# Reshaping a Nanobody for a GNAT Acetyltransferase

Our target was a GNAT family acetyltransferase from Micromonospora olivasterospora: MPHERRQESALFRGQRKSIPYGGGALAGRGARPAAEDPARAADRLALWRARHADHAGRYGTWAIEVRATGVVVGTVLLKPLPGRDESVPTDDIEVGWHLHPDSWGHGYATEAARAVVARELAAGAREVWAVESPGNAPSMAVARRLGMAHVGRRTDWYGGEELEAFVLRAGG

Our starting binder was this nanobody: EVQLQASGGGLVQAGGSLRLSCAASRSILGWFSLGWYRQAPGKQRELVASIIGGDILNYPDSVKGRFAISRDNAENTVYLQMNSLKPEDTAVYYCNTRLSPNIDFWGQGTQVTVSS

Predicted complex (target, then binder):
């Protein structure tokens, strides 16, 4: 009977999932112009991948699992942000998180996101962004606990959606 | 601004099938997740089907093998094929999308009623 042990914090765990940018996310936006031939679309993706080669193992979507119980409580991700023109990803890096509502109030999202952000900054990134729906107070609270600066509403990403933006800068 | 329009609900006999549609006002390709939820009277809203990262499909045991989520990127539409329907599947069904984990949109519900 474990009665003196506190529940351990959630850890970043689970299967890494490759980000599905093999042309699909950029090419399948529904309103994109008449298709270039597949070889040219592959060439543009290859150029983007070459520019981001050092990120290959660091982008992904992972389950947040509580070590003590093995229960999956949510998801954390790290990936490039799509721009206003979503045909090419930006060089801005996004961290995102989502918890099942029953798992709120234990710091799981903050812990998982902190680990992912720390790894990305240690790998040389200059900054990491979080973007949220206006009015998403719980998510914004996590961003603040991560030490991110709130820079206001921006329309730089996700096809120009108006989003609350937070940034954490290396060394800052 | 993302708008989601759910349709295709109705009355069906047990053992029958329905296909729900959720039309998005813009491209759904590359979004973090697309999903269907349902809420029966007096119960909490529950996940019925989702697509995460474009290719990970999730279903609770109560519908696995009977329901299939799919999408048509050219039409910006998410589907829920519901087969072998049971009275317990009676609920209002909602579609949801997440551009990223912290950014979501919900559609209006569509009623599904399964008679015995």
């Amino acid at each position: 009977m474990p009665h003196e042990r506190r529940q351990e914090s959630a850890l970043f765990r689970g299967q890494r999932k490759s980000i599905p940018y093999g042309g699909g996310a950029l090419a399948g936006r529904g309103a994109r112009p008449a298709a270039e031939d597949p070889a040219r679309a592959a060439d543009r993706l290859a150029l983007w991948r070459a520019r981001h080669a050092d990120h290959a193992g660091r982008y992904g979507t992972w389950a947040i699992e509580v070590r003590a119980t093995g229960v999956v409580v949510g998801t954390v991700l790290l990936k490039p942000l799509p721009g206003r023109d979503e045909s090419v990803p930006t060089d801005d890096i996004e961290v995102g998180w989502h918890l099942h509502p029953d798992s709120w109030g234990h710091g799981y999202a903050t812990e998982a996101a902190r680990a992912v952000v720390a790894r990305e900054l240690a790998a040389g990134a200059r900054e990491v962004w979080a973007v949220e729906s206006p009015g998403n107070a719980p998510s914004m609270a996590v961003a603040r606990r991560l030490g991110m600066a709130h820079v206001g509403r921006r329309t730089d990403w996700y096809g120009g959606e108006e989003l609350e933006a937070f940034v954490l800068r290396a060394g800052g | 601004e993302v708008q989601l329009q759910a349709s295709g609900g109705g009355l069906v006999q047990a053992g029958g099938s329905l296909r729900l549609s959720c039309a998005a006002s813009r491209s759904i390709l590359g979004w973090f997740s697309l999903g269907w939820y349902r809420q029966a009277p007096g119960k909490q809203r529950e996940l019925v089907a989702s697509i995460i990262g474009g290719d990970i499909l999730n279903y609770p045991d109560s519908v696995k093998g009977r329901f299939a989520i799919s999408r048509d990127n050219a039409e910006n539409t998410v589907y829920l094929q519901m087969n072998s329907l049971k009275p317990e599947d009676t609920a209002v069904y909602y579609c949801n999308t997440r551009l990223s984990p912290n950014i979501d949109f919900w559609g209006q519900g569509t009623q599904v009623t399964v008679s015995s």

Let's look at where they met, numbering each chain sequentially rather than by an antibody scheme. The binder's CDR3 loop lay against target strands carrying L77, G96 to H98, V131, E132 and L163, and against the target loop residue Y158. From CDR1, binder R26 reached the target's acidic E161.

No binding was measured here; every structure and outcome is a prediction. Each variant was built on the best design so far, which we'll call the template.

## 1. N102M

Binder N102, in CDR3, sat against target W97 and E132, hydrogen bonding to S139 and the W97 backbone. With methionine there, predicted affinity rose, and this variant became the template.

M102 gave up those two hydrogen bonds but packed against target G96, W97, A130, E132 and S139, while its backbone still held S133 and N136. This pocket probably gained more from a flexible, nonpolar filling than from an amide.

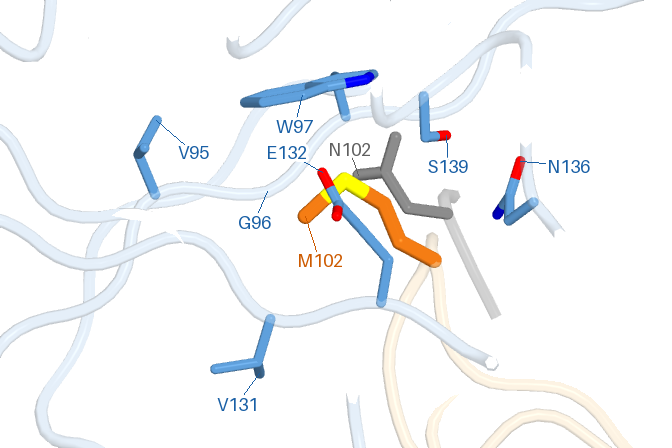
N102M, with the old side chain gray, the new one orange, and target residues including G96, W97, E132 and S139 blue. Only one of the repeated predictions is pictured each time, with dashes for its possible hydrogen bonds; the text counts only contacts that most of the models share.

## 2. R26I, D55S, D104N

These substitutions removed three charges. Binder R26 formed a salt bridge with target E161, D55 had no stable partner, and D104 bonded through its backbone to target S133.

The variant ranked far lower and could not be placed reliably. Losing the salt bridge is a plausible cause, although the three effects cannot be separated.

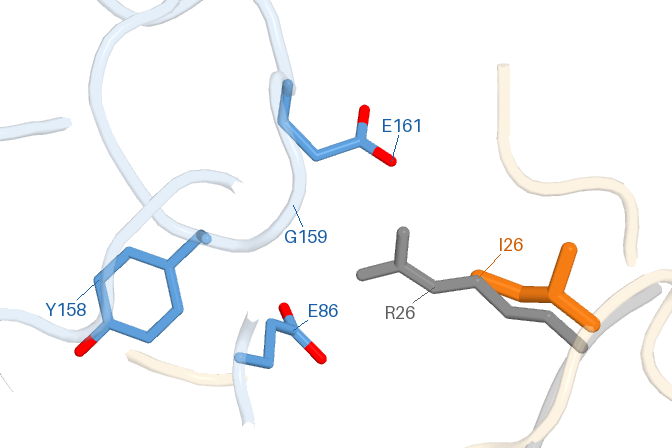
R26I laid onto the template's pose, near target E86, Y158 and E161.

## 3. D55E, L99F, P101G

Binder L99 rested on target Y158, and P101 nestled against target L77, W97 and H98; D55 made no lasting contact. The modelled interaction got much weaker, with no dependable binding mode.

Glycine removes both proline's packing surface and its backbone restraint, which may have loosened CDR3. The bulkier phenylalanine could also have fitted poorly.

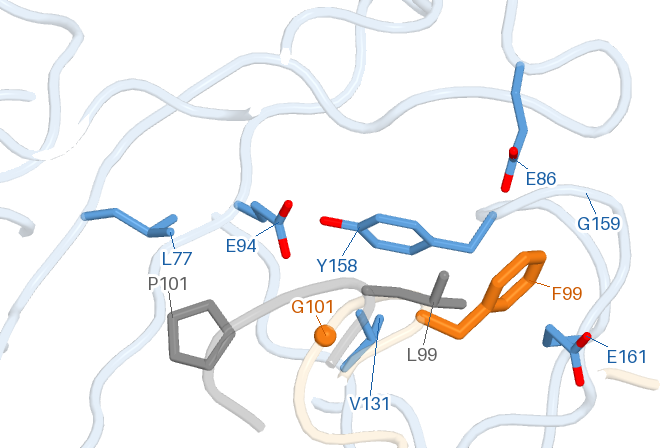
P101G and L99F laid onto the template's pose, with target L77, V131 and Y158.

## 4. G30H, P101L, M102W

Binder G30 only grazed target Y21 and G24, whereas P101 and M102 both pressed against the strand around target W97. Predicted affinity fell sharply, and the binder's position became uncertain.

Tryptophan's rigid rings may have been too large for a pocket that accepted methionine, especially with the neighboring proline also replaced.

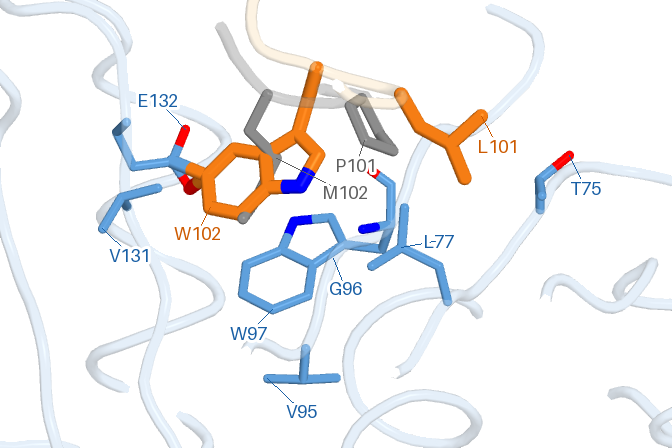
M102W and P101L beside target L77, G96, W97 and E132.

## 5. R26Q, G30D, D55L

Of these binder residues, only R26 had a firm partner, target E161; G30 brushed the surface and D55 had no regular contact. This variant was predicted to bind far worse, and no trustworthy arrangement emerged.

Glutamine cannot replace arginine's charge, and adding aspartate may have made CDR1 still less suited to an acidic neighborhood.

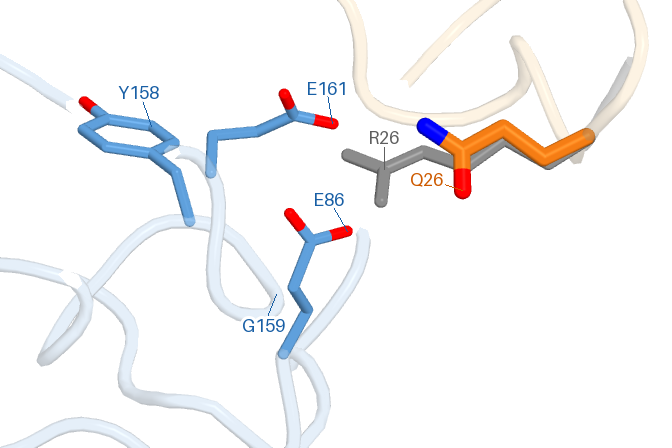
R26Q laid onto the template's pose, near target E86, Y158 and E161.

## 6. D55F, P101M

Here the binder's unengaged D55 changed along with P101, whose ring met target L77, W97 and H98. The result ranked far below the template.

M101 kept those partners and added target T75, F55 found none, and the binder shifted. Touching more residues need not mean fitting better: proline's rigidity may have mattered more than methionine's reach, though F55 could share the blame.

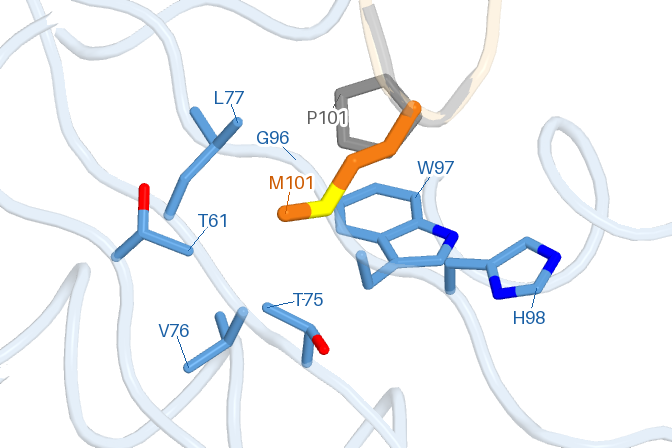
P101M among target T75, L77, W97 and H98.

## 7. W31T, L99Y, I103L

Binder L99 and I103 both leaned on target Y158, with I103 also reaching V131, E132 and L163. Binder W31 had no consistent contact. Predicted affinity fell.

In a shifted pose, Y99 lay against target R29 instead, L103 retained only target Y158 and L163, and T31 remained unengaged. Binder D104 also lost its backbone bond to target S133, while M102 gained one. The original aliphatic shapes probably matched this patch more closely.

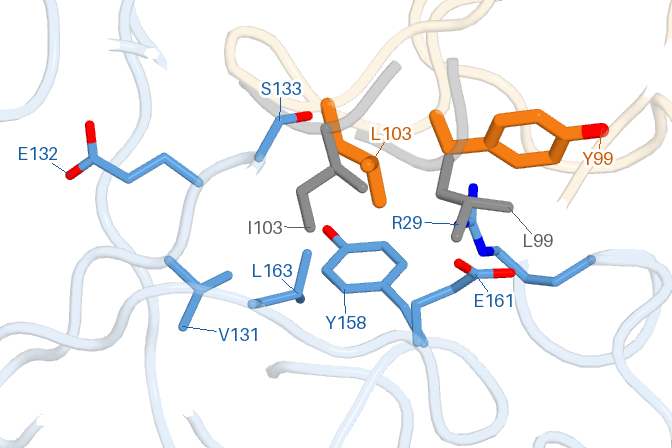
I103L and L99Y with target R29, V131, E132, Y158 and L163.

## 8. G30F, R98K

Binder G30 skimmed target Y21 and G24, while R98 packed against and hydrogen bonded to target H98. The ranking was essentially unchanged, so the template stayed.

The binder moved, F30 met target E86 and S87, and K98 held no stable contact. New aromatic packing may have offset the loss of arginine's interactions.

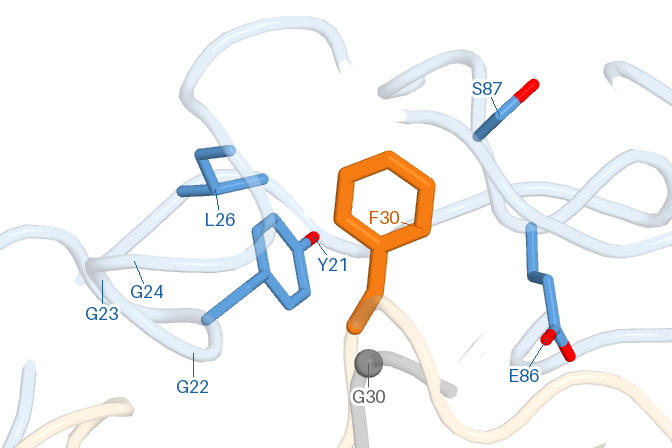
G30F near target Y21, G24, E86 and S87.

## 9. F32A, P101M

Binder F32 touched target T75, close to where P101 met target L77, W97 and H98. The modelled interaction got weaker.

A32 lost its contact, while M101 again extended to target T75, and binder S100 gained a hydrogen bond to target Y158. Methionine apparently could not stand in for both the aromatic ring and the rigid proline.

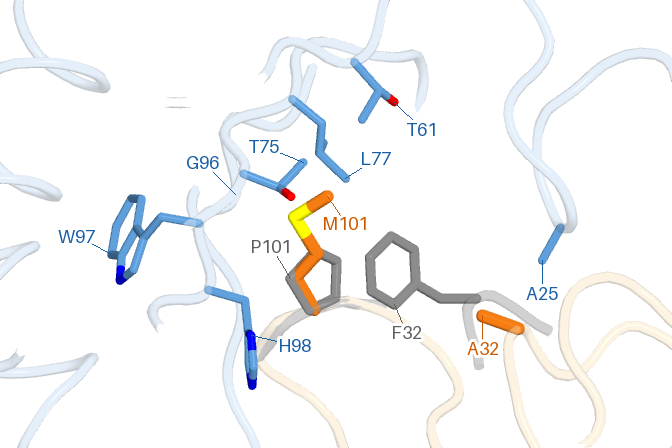
P101M and F32A beside target T75, L77, W97 and H98.

## 10. R26F, I52L, R98P

Each CDR took a substitution. Binder R26 had paired with target E161, I52 with target I19, and R98 with target H98. Predicted affinity dropped steeply, leaving no convincing pose.

Both arginines' polar groups were gone, and proline may also have distorted CDR3. The conservative I52L cannot be judged separately.

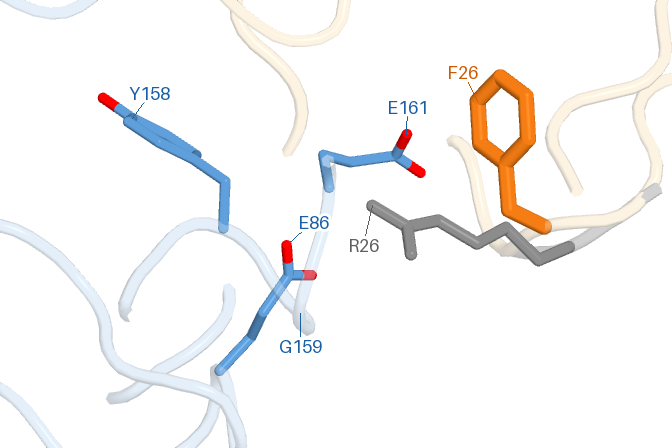
R26F laid onto the template's pose, near target E86, Y158 and E161.

## 11. L29S, G53L, D104E

Binder L29 lightly touched target G24, G53 grazed target I19 and P20, and the D104 backbone bonded to target S133. This variant ranked higher, and all three substitutions entered the template.

S29 now packed against target R29, L53 just brushed target Q7, and E104 kept the backbone bond. Binder R26 also gained a hydrogen bond to the target's Y158 backbone. A smaller residue at 29 may have helped CDR1 settle, but no substitution was tested alone.

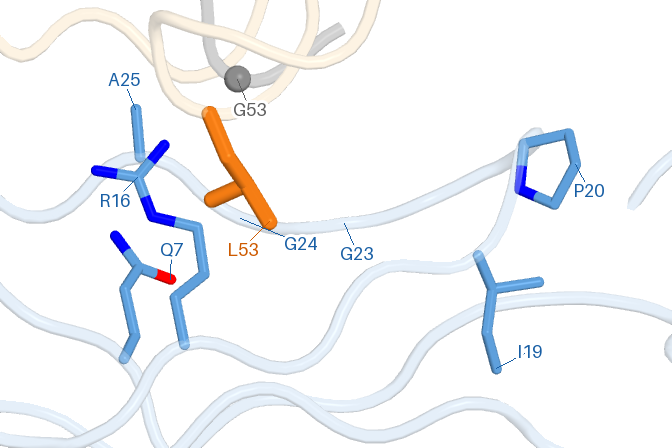
G53L with target Q7, I19 and P20.

## 12. G30T, N58D

Binder G30 now made glancing contact with target A25 and R29, and N58 had no steady partner. The pair was predicted to bind better and was carried forward.

Neither new residue held the target directly. The pose shifted, however, and binder W31 gained a hydrogen bond to target E86. The benefit was probably indirect, perhaps from threonine restricting the loop, although the contacts do not settle it.

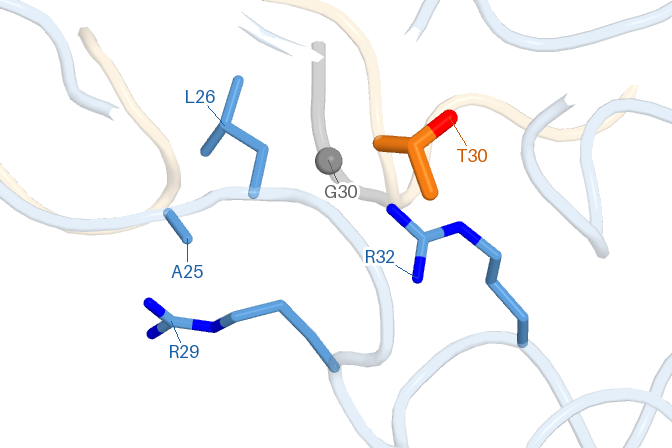
G30T near target A25, L26, R29 and R32.

## 13. R26L

In this template, binder R26 formed salt bridges with target E86 and E161 and hydrogen bonded to the Y158 backbone. With leucine, the modelled interaction got far weaker.

L26 found no lasting contact, and the binder adopted a different pose. This single substitution supported our earlier suspicion that arginine's length and positive charge anchored CDR1 to these acidic loops.

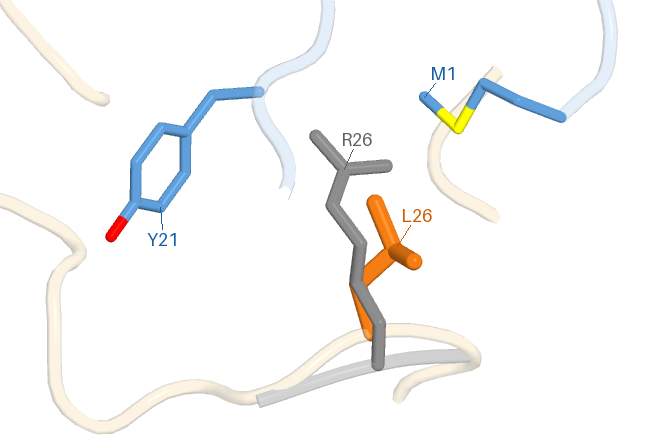
R26L, with the template laid onto the variant's pose, and target M1 and Y21.

## 14. S29D, F32M, D58N

Binder F32 rested on target T75, while S29 and D58 had no persistent contacts in this pose. The variant was predicted to bind much worse.

None of the replacements engaged the target. The binder shifted, losing the hydrogen bonds from W31 to target E86 and R98 to target H98, plus L53's packing on target T61. These positions may have supported the loops' placement, including those without contacts of their own.

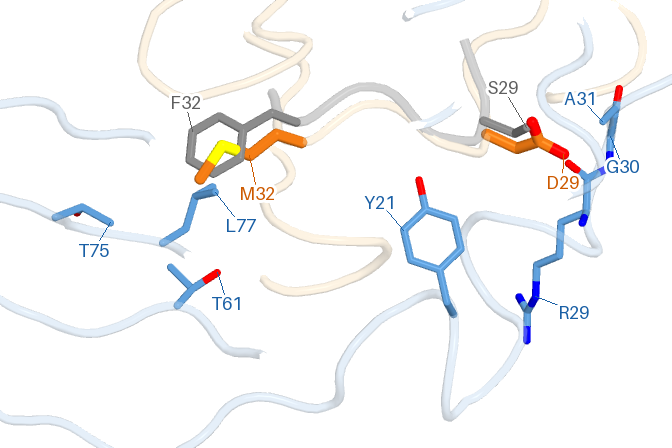
F32M and S29D with target R29, T61, T75 and L77.

## 15. W31Y

Binder W31 donated a hydrogen bond to target E86. With tyrosine in its place, the design ranked lower.

Y31 made no stable contact, and the pose moved. Tyrosine can also donate a hydrogen bond, but its hydroxyl probably could not reproduce the geometry of tryptophan's ring NH.

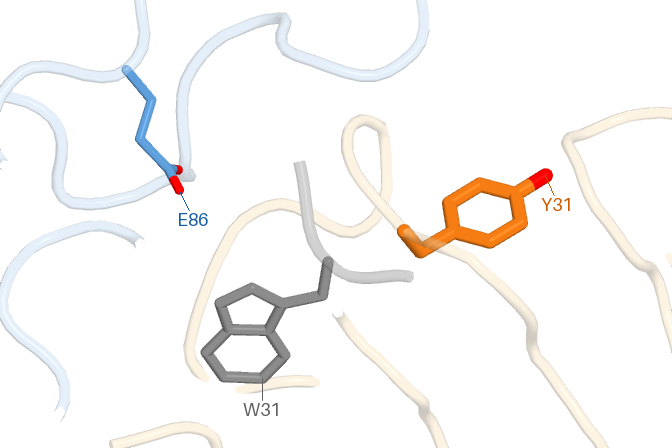
W31Y and target E86.

## 16. L53I, L99D, P101L

Binder L53, in CDR2, lay against target Y21 and T61. In CDR3, L99 rested on target Y158, and P101 met target L77, W97 and H98. Predicted affinity fell a long way, and no reliable pose was found.

Aspartate put a charge where leucine had covered an aromatic ring, and replacing proline may again have loosened CDR3. Neither effect can be separated from that of L53I.

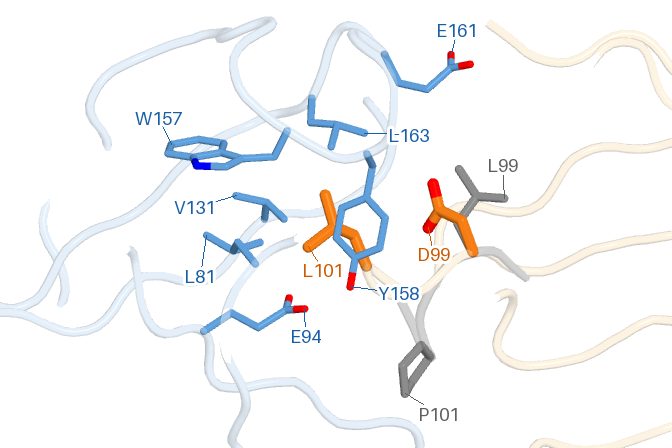
P101L and L99D laid onto the template's pose, with target E94, V131, Y158 and E161.

## What the predictions favored

The best design was variant 12: EVQLQASGGGLVQAGGSLRLSCAASRSISTWFSLGWYRQAPGKQRELVASIILGDILDYPDSVKGRFAISRDNAENTVYLQMNSLKPEDTAVYYCNTRLSPMIEFWGQGTQVTVSS

It carried L29S, G30T, G53L, N58D, N102M and D104E, ranked far above the start, and had a confidently modelled interface.

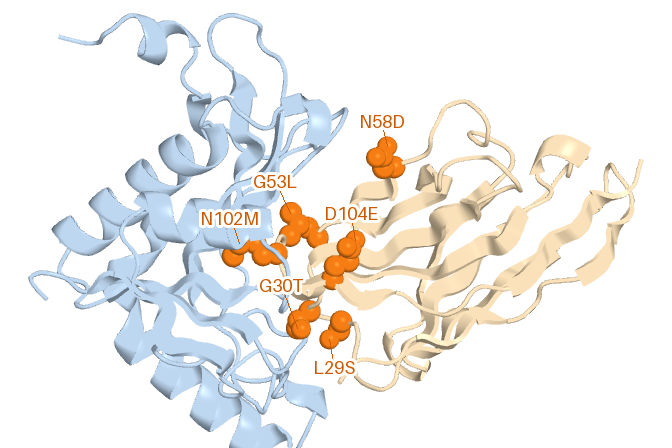
The final complex, with the target pale blue, the binder pale orange, and side chains that differ from the start as orange spheres.

So what did this target want? In CDR3, the predictions favored closely fitted nonpolar side chains: P101 against target L77, W97 and H98, M102 beside target W97 and E132, and L99 and I103 on target Y158. Methionine at 102 was the only gain traced to one substitution. Hydrogen bonds framed this core, from binder R98 to target H98 and from the CDR3 backbone to target S133 and N136.

In CDR1, they favored a positive R26 facing target E86 and E161, W31 as a donor to target E86, and an aromatic F32 on target T75. In CDR2, the nonpolar L53 ended up against target Y21 and T61, though its own contribution was never isolated.

The clearest things to avoid were removing the charge at binder position 26 and exchanging W31 for tyrosine. Every variant that replaced F32, L99, P101 or I103 also ranked lower, always alongside other substitutions, so the predictions favored preserving those shapes and exploring around the interface's edge.